# Designing a minibinder against F-box and leucine-rich protein 22

An exposed β-strand edge beside a helical surface poses a mixed chemical problem: backbone groups need hydrogen-bond partners, nonpolar side chains need cover, and charges need water or a countercharge. F-box and leucine-rich protein 22 presented such a site to an 86-residue minibinder. All structures and binding effects described here were computed, not measured.

Target sequence: MWPLLTMHITQLNRECLLHLFSFLDKDSRKSLARTCSQLHDVFEDPALWSLLHFRSLTELQKDNFLLGPALRSLSICWHSSRVQVCSIEDWLKSAFQRSICSRHESLVNDFLLRVCDRVRGLNDTVAPGT

Starting binder: MKIKIEIKSVDLSKGDHLKSNYKYLGGKSAIIRIVLILKDKDGKELIVRLYYKIKNPKSPEEIEELVKEIAERFAKLASKLLKRLQ

A model of the two together, with the target as the first chain:
């Protein structure tokens, strides 16, 4: 009855689903992936994750993206951190600022080392974003 | 494998990236763009762009000094990344 007047997203073929997902941000892609296994399989398609943009350092720790060998471009906005802002201008003046900046550098270093591993395929068993 | 570090200032108003060749009379912020171009042994490229914001710069000379300090720190990071990608 009502199914004939409703088009469910899972009735689309994979190419259409990939195209739809390509317009979604990371959180929206993850939300759809949680609804069923078909959409989760689309979420895991490497074609969706060739370009990554992170608006803040806190986004690096989320579980809403994949790192893999299809990655070709990555951008990270350091200035939008919500936790504490590293002030390099004050680095030499304050042990507190050196501590914050060192922590932020370590977070980015560790992330970029993980990116290198995933681009090479060294950690194929590691869950996305974790 | 090749690593290239490029640092650019952005317009102190907001929005788009600009060349660093501008007069500075005081401003709100400047953004440094660091570009790492990483190649693996098969020639596959990964472009990494890091954007760092300088808050309340006092002069264009301060921006350039901070850019130099940041570039030196990221040169050390680039060496680590190069070793990992071998």
């Amino acid at each position: 009855m009502w199914p004939l007047l409703t088009m469910h997203i899972t009735q689309l073929n994979r190419e259409c689903l990939l195209h739809l997902f390509s317009f979604l941000d990371k959180d929206s892609r993850k939300s759809l992936a949680r609804t069923c296994s078909q959409l989760h399989d689309v979420f895991e398609d490497p074609a969706l994750w060739s370009l990554l943009h992170f608006r803040s350092l806190t986004e690096l720790q989320k579980d809403n993206f994949l790192l893999g060998p299809a990655l070709r471009s990555l951008s990270i906005c350091w200035h939008s951190s919500r936790v504490q802002v590293c002030s390099i201008e004050d680095w030499l003046k304050s042990a507190f600022q050196r501590s914050i900046c060192s922590r932020h550098e370590s977070l980015v270093n560790d992330f970029l080392l993980r990116v290198c591993d995933r681009v090479r395929g060294l950690n194929d068993t590691v869950a996305p974003g974790t | 494998m090749k690593i290239k570090i490029e640092i650019k200032s952005v317009d102190l108003s907001k929005g788009d990236h600009l060349k660093s060749n501008y007069k500075y009379l005081g401003g709100k912020s400047a953004i440094i763009r660091i570009v790492l171009i990483l190649k693996d042994k098969d020639g596959k490229e990964l472009i990494v762009r890091l954007y760092y914001k300088i808050k309340n710069p006092k002069s264009p000379e301060e921006i350039e000094e901070l850019v130099k300090e940041i570039a030196e720190r990221f040169a050390k990071l680039a060496s680590k990344l190069l070793k990992r990608l071998q």

The binder's fourth strand paired with the target's backbone from Arg72 to Trp78, while its helix lay against the target's helices. Each mutant was built from, and compared with, the working design, meaning the best binder so far.

## E45Y/I47D/L77H

On the binder's pairing strand, Glu45 grazed target Leu71 and Arg72, and Ile47 made backbone hydrogen bonds with target Arg72 and Leu74. Helical Leu77 rested on target Asn109. The mutations were predicted to weaken binding. Asp47 kept the pairing and His77 hydrogen-bonded to Asn109, but binder Arg49 lost its bond to target Ser73. Aspartate's poor strand propensity may have contributed.

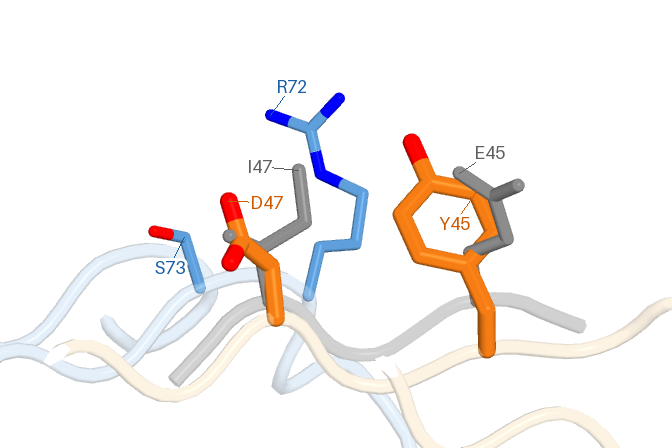
I47D and E45Y near target Arg72 and Ser73, with old side chains gray, new ones orange and target residues blue. Each close-up shows one of several predicted models, with close polar atoms joined by dashes; the text goes by what most predictions agree on, which may be fewer bonds.

## Y52F/E65K

Strand residue Tyr52 lay against target Trp78 and Ile88, while helical Glu65 had no steady partner. A predicted gain made this mutant the working design. Phe52 kept the ring's contacts, Lys65 reached target Leu92, and binder Glu69 and Ile70 met target Trp91. Lysine's long hydrocarbon stem may have helped by covering the leucine.

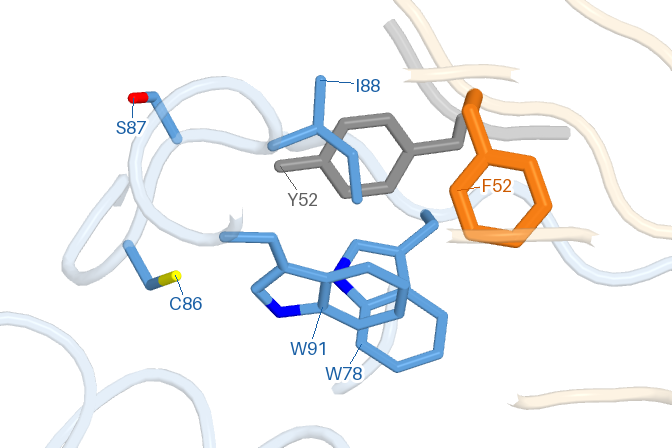
Y52F beside target Trp78, Ile88 and Trp91.

## M1R/L85K

The binder's Met1 made no lasting contact, whereas Leu85, ending the helix, touched target Cys116 and Arg120. The result was a predicted loss. Lys85 found no partner, the binder shifted, and its Leu81 left target Leu112. A charge probably suited this patch less well than leucine did.

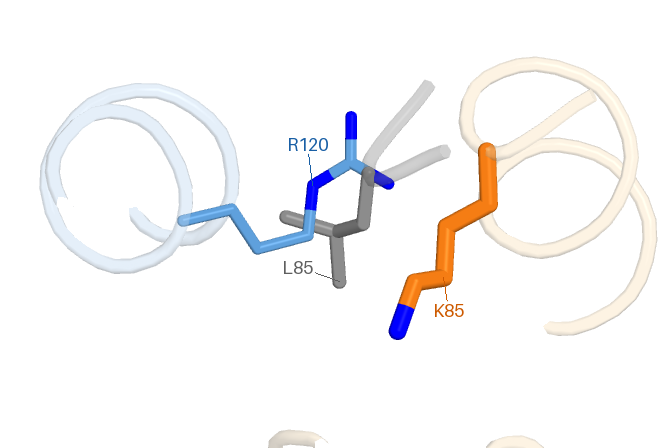
L85K near target Arg120, with the old binder laid onto the new pose.

## V48R/L85K

Strand residue Val48 sat against target Leu74, and Leu85 against target Cys116 and Arg120. Replacing both was predicted to weaken binding greatly. No reliable bound arrangement emerged, so the cost of putting charges on nonpolar contacts remained only a plausible explanation.

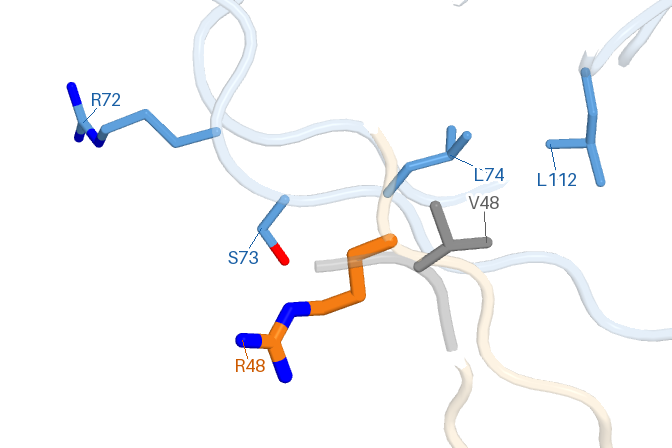
V48R near target Leu74 and Leu112, with the mutant laid onto the earlier pose.

## I47P/K53I/R84Y

Ile47 paired with the target strand, and nearby Lys53 touched target His79. Helical Arg84 lay along target Leu113 and Cys116, formed a salt bridge with Asp117 and had a backbone hydrogen bond to Arg120. The predicted loss was large, and the binder could not be placed with confidence. Proline lacks the amide hydrogen used in strand pairing, making it a likely culprit, although tyrosine also removed the charge facing Asp117.

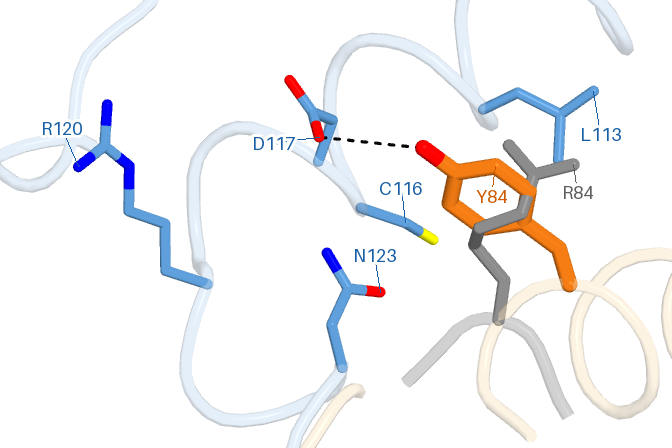
R84Y beside target Leu113, Cys116, Asp117 and Arg120.

## K65E/L77R

Along the binder helix, Lys65 covered target Leu92 and Leu77 met target Asn109. This pair of mutations was predicted to weaken binding sharply. Glu65 lost Leu92, while Arg77 retained Asn109 and added a salt bridge to target Glu105. The new ion pair apparently could not repay the lost packing or the cost of stripping water from arginine.

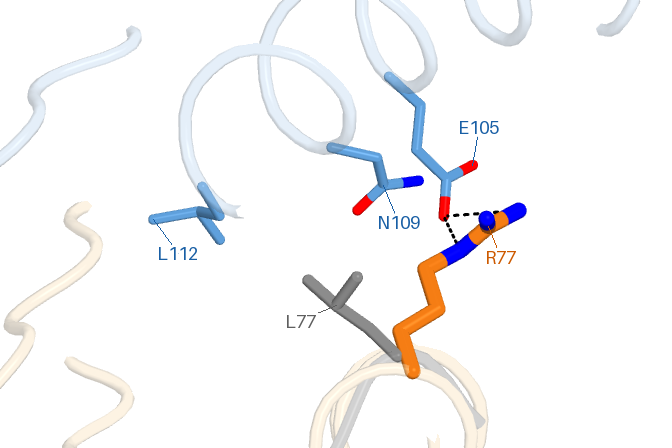
L77R with target Glu105, Asn109 and Leu112.

## E45Y/F52A/I70A

Glu45 brushed target Arg72, Phe52 contacted target Trp78 and Ile88, and helical Ile70 touched target Ile88 and Trp91. A large predicted loss followed. Tyr45 stayed peripheral, Ala52 no longer reached Trp78, and Ala70 only skimmed Ile88. Shortening both side chains probably left this hydrophobic patch underfilled.

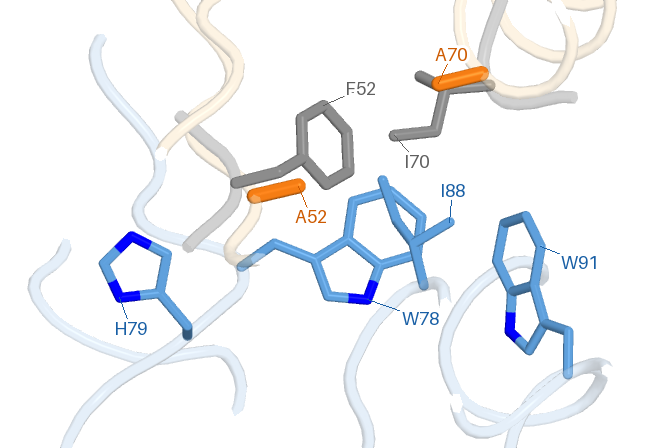
F52A and I70A facing target Trp78, Ile88 and Trp91.

## L25R/F74I/R84K

Loop residue Leu25 had no steady partner, helical Phe74 touched target Trp78, and Arg84 engaged the target helix around Asp117. The combination was predicted to weaken binding. Arg25 and Ile74 made no lasting contacts, and Lys84 kept the salt bridge but lost packing against Cys116 and Asp117. The binder also shifted, giving up contacts with target Ile88 and Glu89, so the damage may have been distributed.

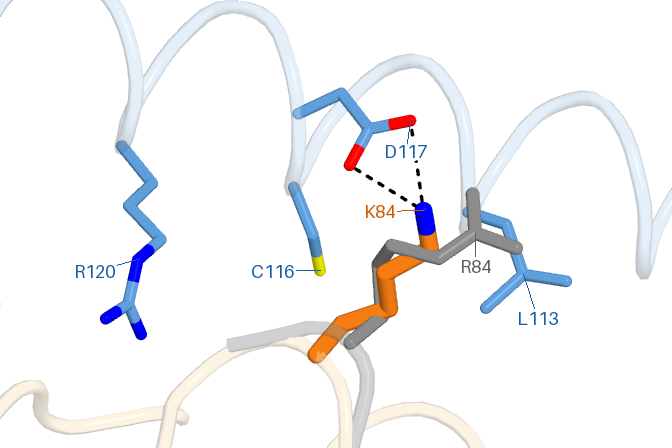
R84K near target Leu113, Cys116, Asp117 and Arg120.

## N21E/V35E/F74H

Asn21 and Val35, on the binder's second and third strands, lacked stable target contacts, while Phe74 leaned on target Trp78. This mutant was predicted to strengthen binding and became the working design. None of the new side chains steadily touched the target. Elsewhere, binder Glu62 formed a salt bridge with target Lys93, binder Lys58 approached that same positive charge, and binder Glu69 moved from target Trp91 to Leu92. The benefit may have been indirect, and the contacts did not single out a mutation.

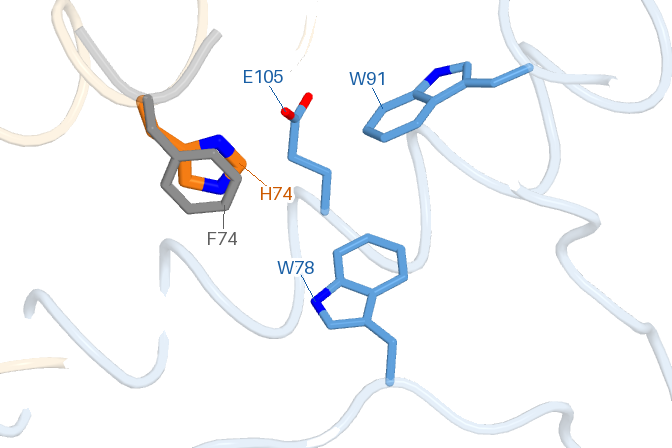
F74H near target Trp78, Trp91 and Glu105.

## S20E/K53L/N56K

Strand residue Ser20 and loop residue Asn56 had no regular partners, and Lys53 now grazed target Ile88 and Glu89. Changing them brought a predicted loss. Leu53 met target His79 and Lys56 made a backbone hydrogen bond to Glu89, while Glu20 remained unengaged. Binder Leu46 and Lys80, however, lost target Arg72 and Leu113 respectively, which perhaps outweighed the additions.

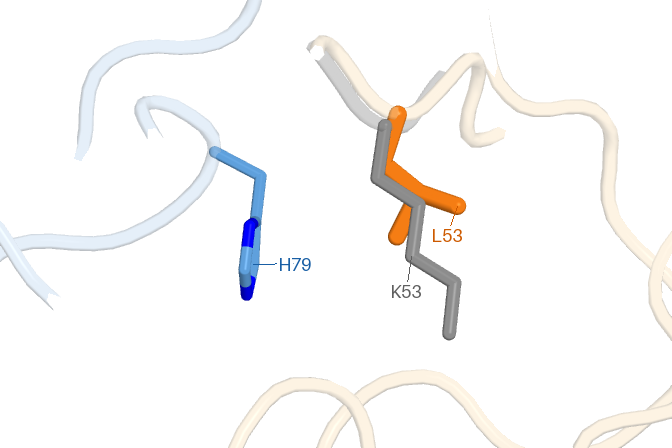
K53L beside target His79.

## I7V/F52Y

Loop residue Ile7 made no steady contact, and Phe52 lay on target Trp78 and Ile88. Predicted binding was essentially unchanged, and the working design stayed. Val7 remained unengaged and Tyr52 kept the same partners. The ring seemed to matter more than the hydroxyl, hinting, without proving, that E65K drove the earlier Y52F/E65K gain.

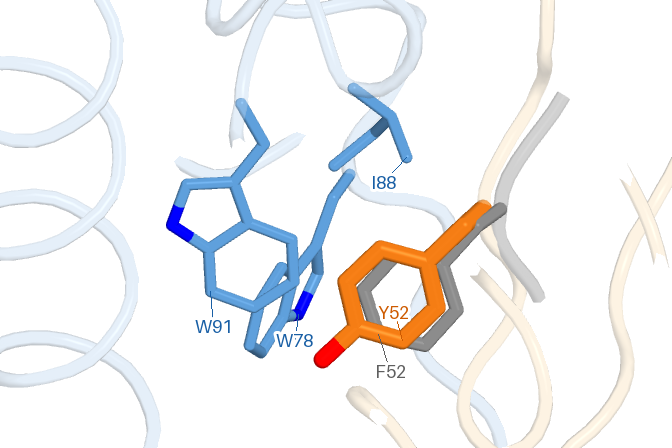
F52Y with target Trp78, Ile88 and Trp91.

## R49Y/K53H/K55N

On the binder strand, Arg49 paired with target Leu74 and Ile76 and touched Ser75. Lys53 skimmed target Ile88 and Glu89, and Lys55 had a backbone hydrogen bond to Glu89. The predicted effect was neutral, and the mutant was not kept. Tyr49 preserved arginine's contacts, His53 brushed target Trp78 and His79, and Asn55 only grazed Glu89. Position 49 probably tolerated the exchange because it worked mainly through its backbone.

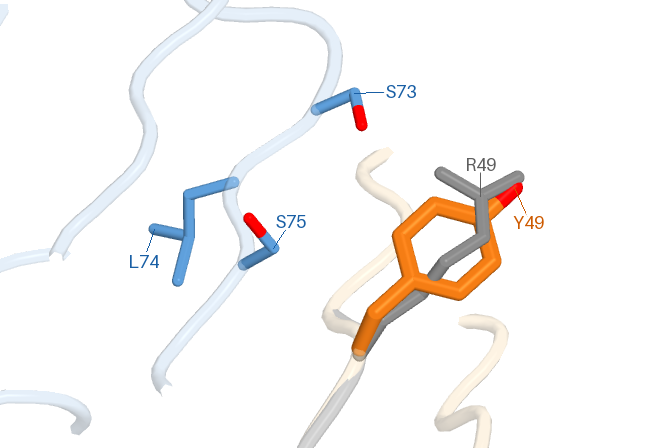
R49Y along target Ser73, Leu74 and Ser75.

## R73Q/R84Q

Binder Arg73 rested on target Trp91 and formed a salt bridge with Glu105, as Arg84 did with target Asp117. Neutralizing both helical residues was predicted to weaken binding. Gln73 scarcely reached its partners, and Gln84 kept only its packing against target Leu113 and Cys116. Both bridges vanished, as did that from binder Glu62 to target Lys93, suggesting that these charge pairs helped collectively.

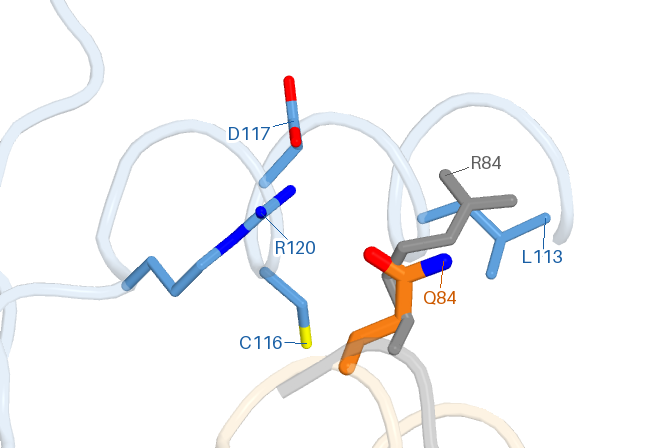
R84Q facing target Leu113, Cys116, Asp117 and Arg120.

## V48T/L50W

Strand residue Val48 contacted target Leu74 and Leu112, and Leu50 contacted target Ile76. The mutations produced a large predicted loss, with no dependable model of the complex. Threonine's polarity, tryptophan's bulk or both may have disrupted a closely fitted nonpolar seam.

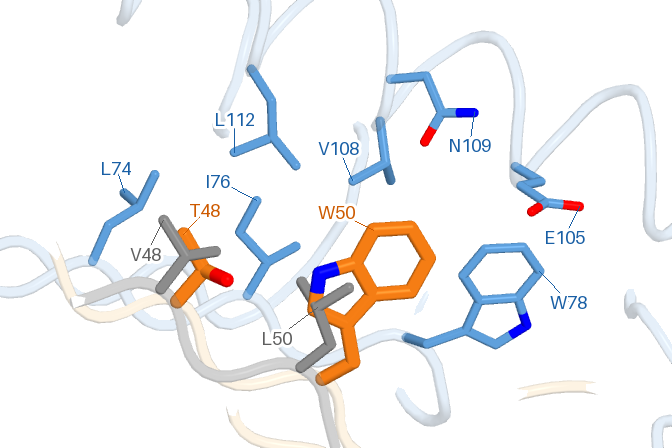
V48T and L50W near target Leu74, Ile76, Trp78 and Leu112.

## L25A/I70L

Leu25 had no consistent partner, while Ile70 touched target Trp91. Predicted binding held about level, so the working design remained. Neither new residue contacted the target steadily, which suggested that this particular Trp91 contact was dispensable.

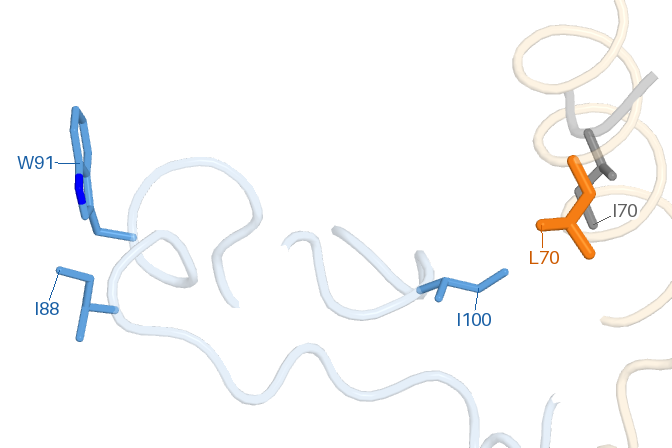
I70L near target Ile88, Trp91 and Ile100.

## E45F/H74I/L81V

Glu45 brushed target Arg72, His74 had no steady partner, and helical Leu81 covered target Leu112, Leu113 and Cys116. The mutant showed a predicted loss. Phe45 stayed marginal and Ile74 reached target Trp78, but Val81 fell short of Leu113. Binder Lys80 also left Leu113, and binder Glu62 lost its salt bridge. Thinner coverage of the target helix was one plausible cause.

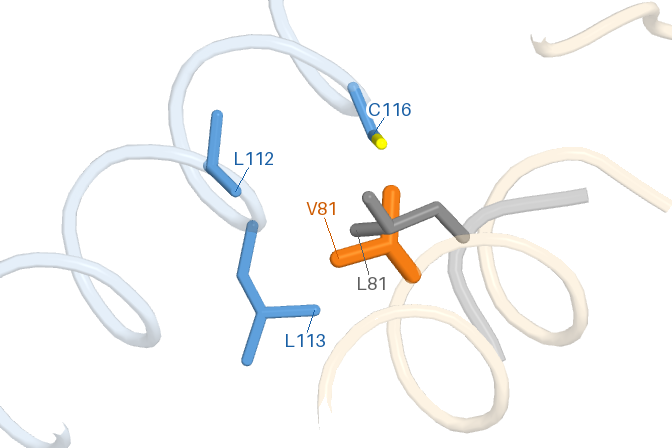
L81V against target Leu112, Leu113 and Cys116.

## The final design

The best design combined Y52F/E65K with N21E/V35E/F74H, giving a large predicted gain over the start and a confidently modelled interface.

Final sequence: MKIKIEIKSVDLSKGDHLKSEYKYLGGKSAIIRIELILKDKDGKELIVRLYFKIKNPKSPEEIEKLVKEIAERHAKLASKLLKRLQ

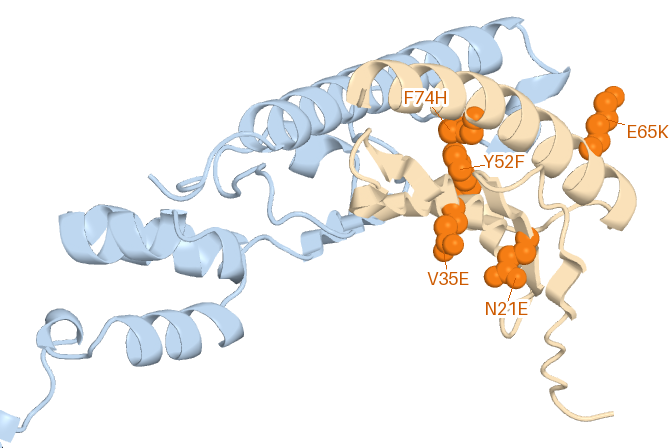
The final complex, with the target pale blue, the binder pale orange and side chains differing from the start as orange spheres.

## What this target wanted from a binder

The predictions favored a strand that paired with the target through binder positions 47, 49 and 51, with modest aliphatic side chains at 48 and 50 and either phenylalanine or tyrosine at 52. On the binder helix, they favored leucines at 77, 81 and 85, lysine at 65 over target Leu92, and arginines at 73 and 84 opposite target Glu105 and Asp117. Binder Glu62 complemented target Lys93. Position 70 accepted isoleucine or leucine, while the contribution of binder His74 remained unresolved.

The changes to avoid, according to the predictions, were proline or aspartate in the pairing strand at 47, polarity at 48, bulk at 50, charge at 77 or 85, and smaller side chains at 52, 70 or 81. Because every mutant combined mutations, each of these preferences remained an inference.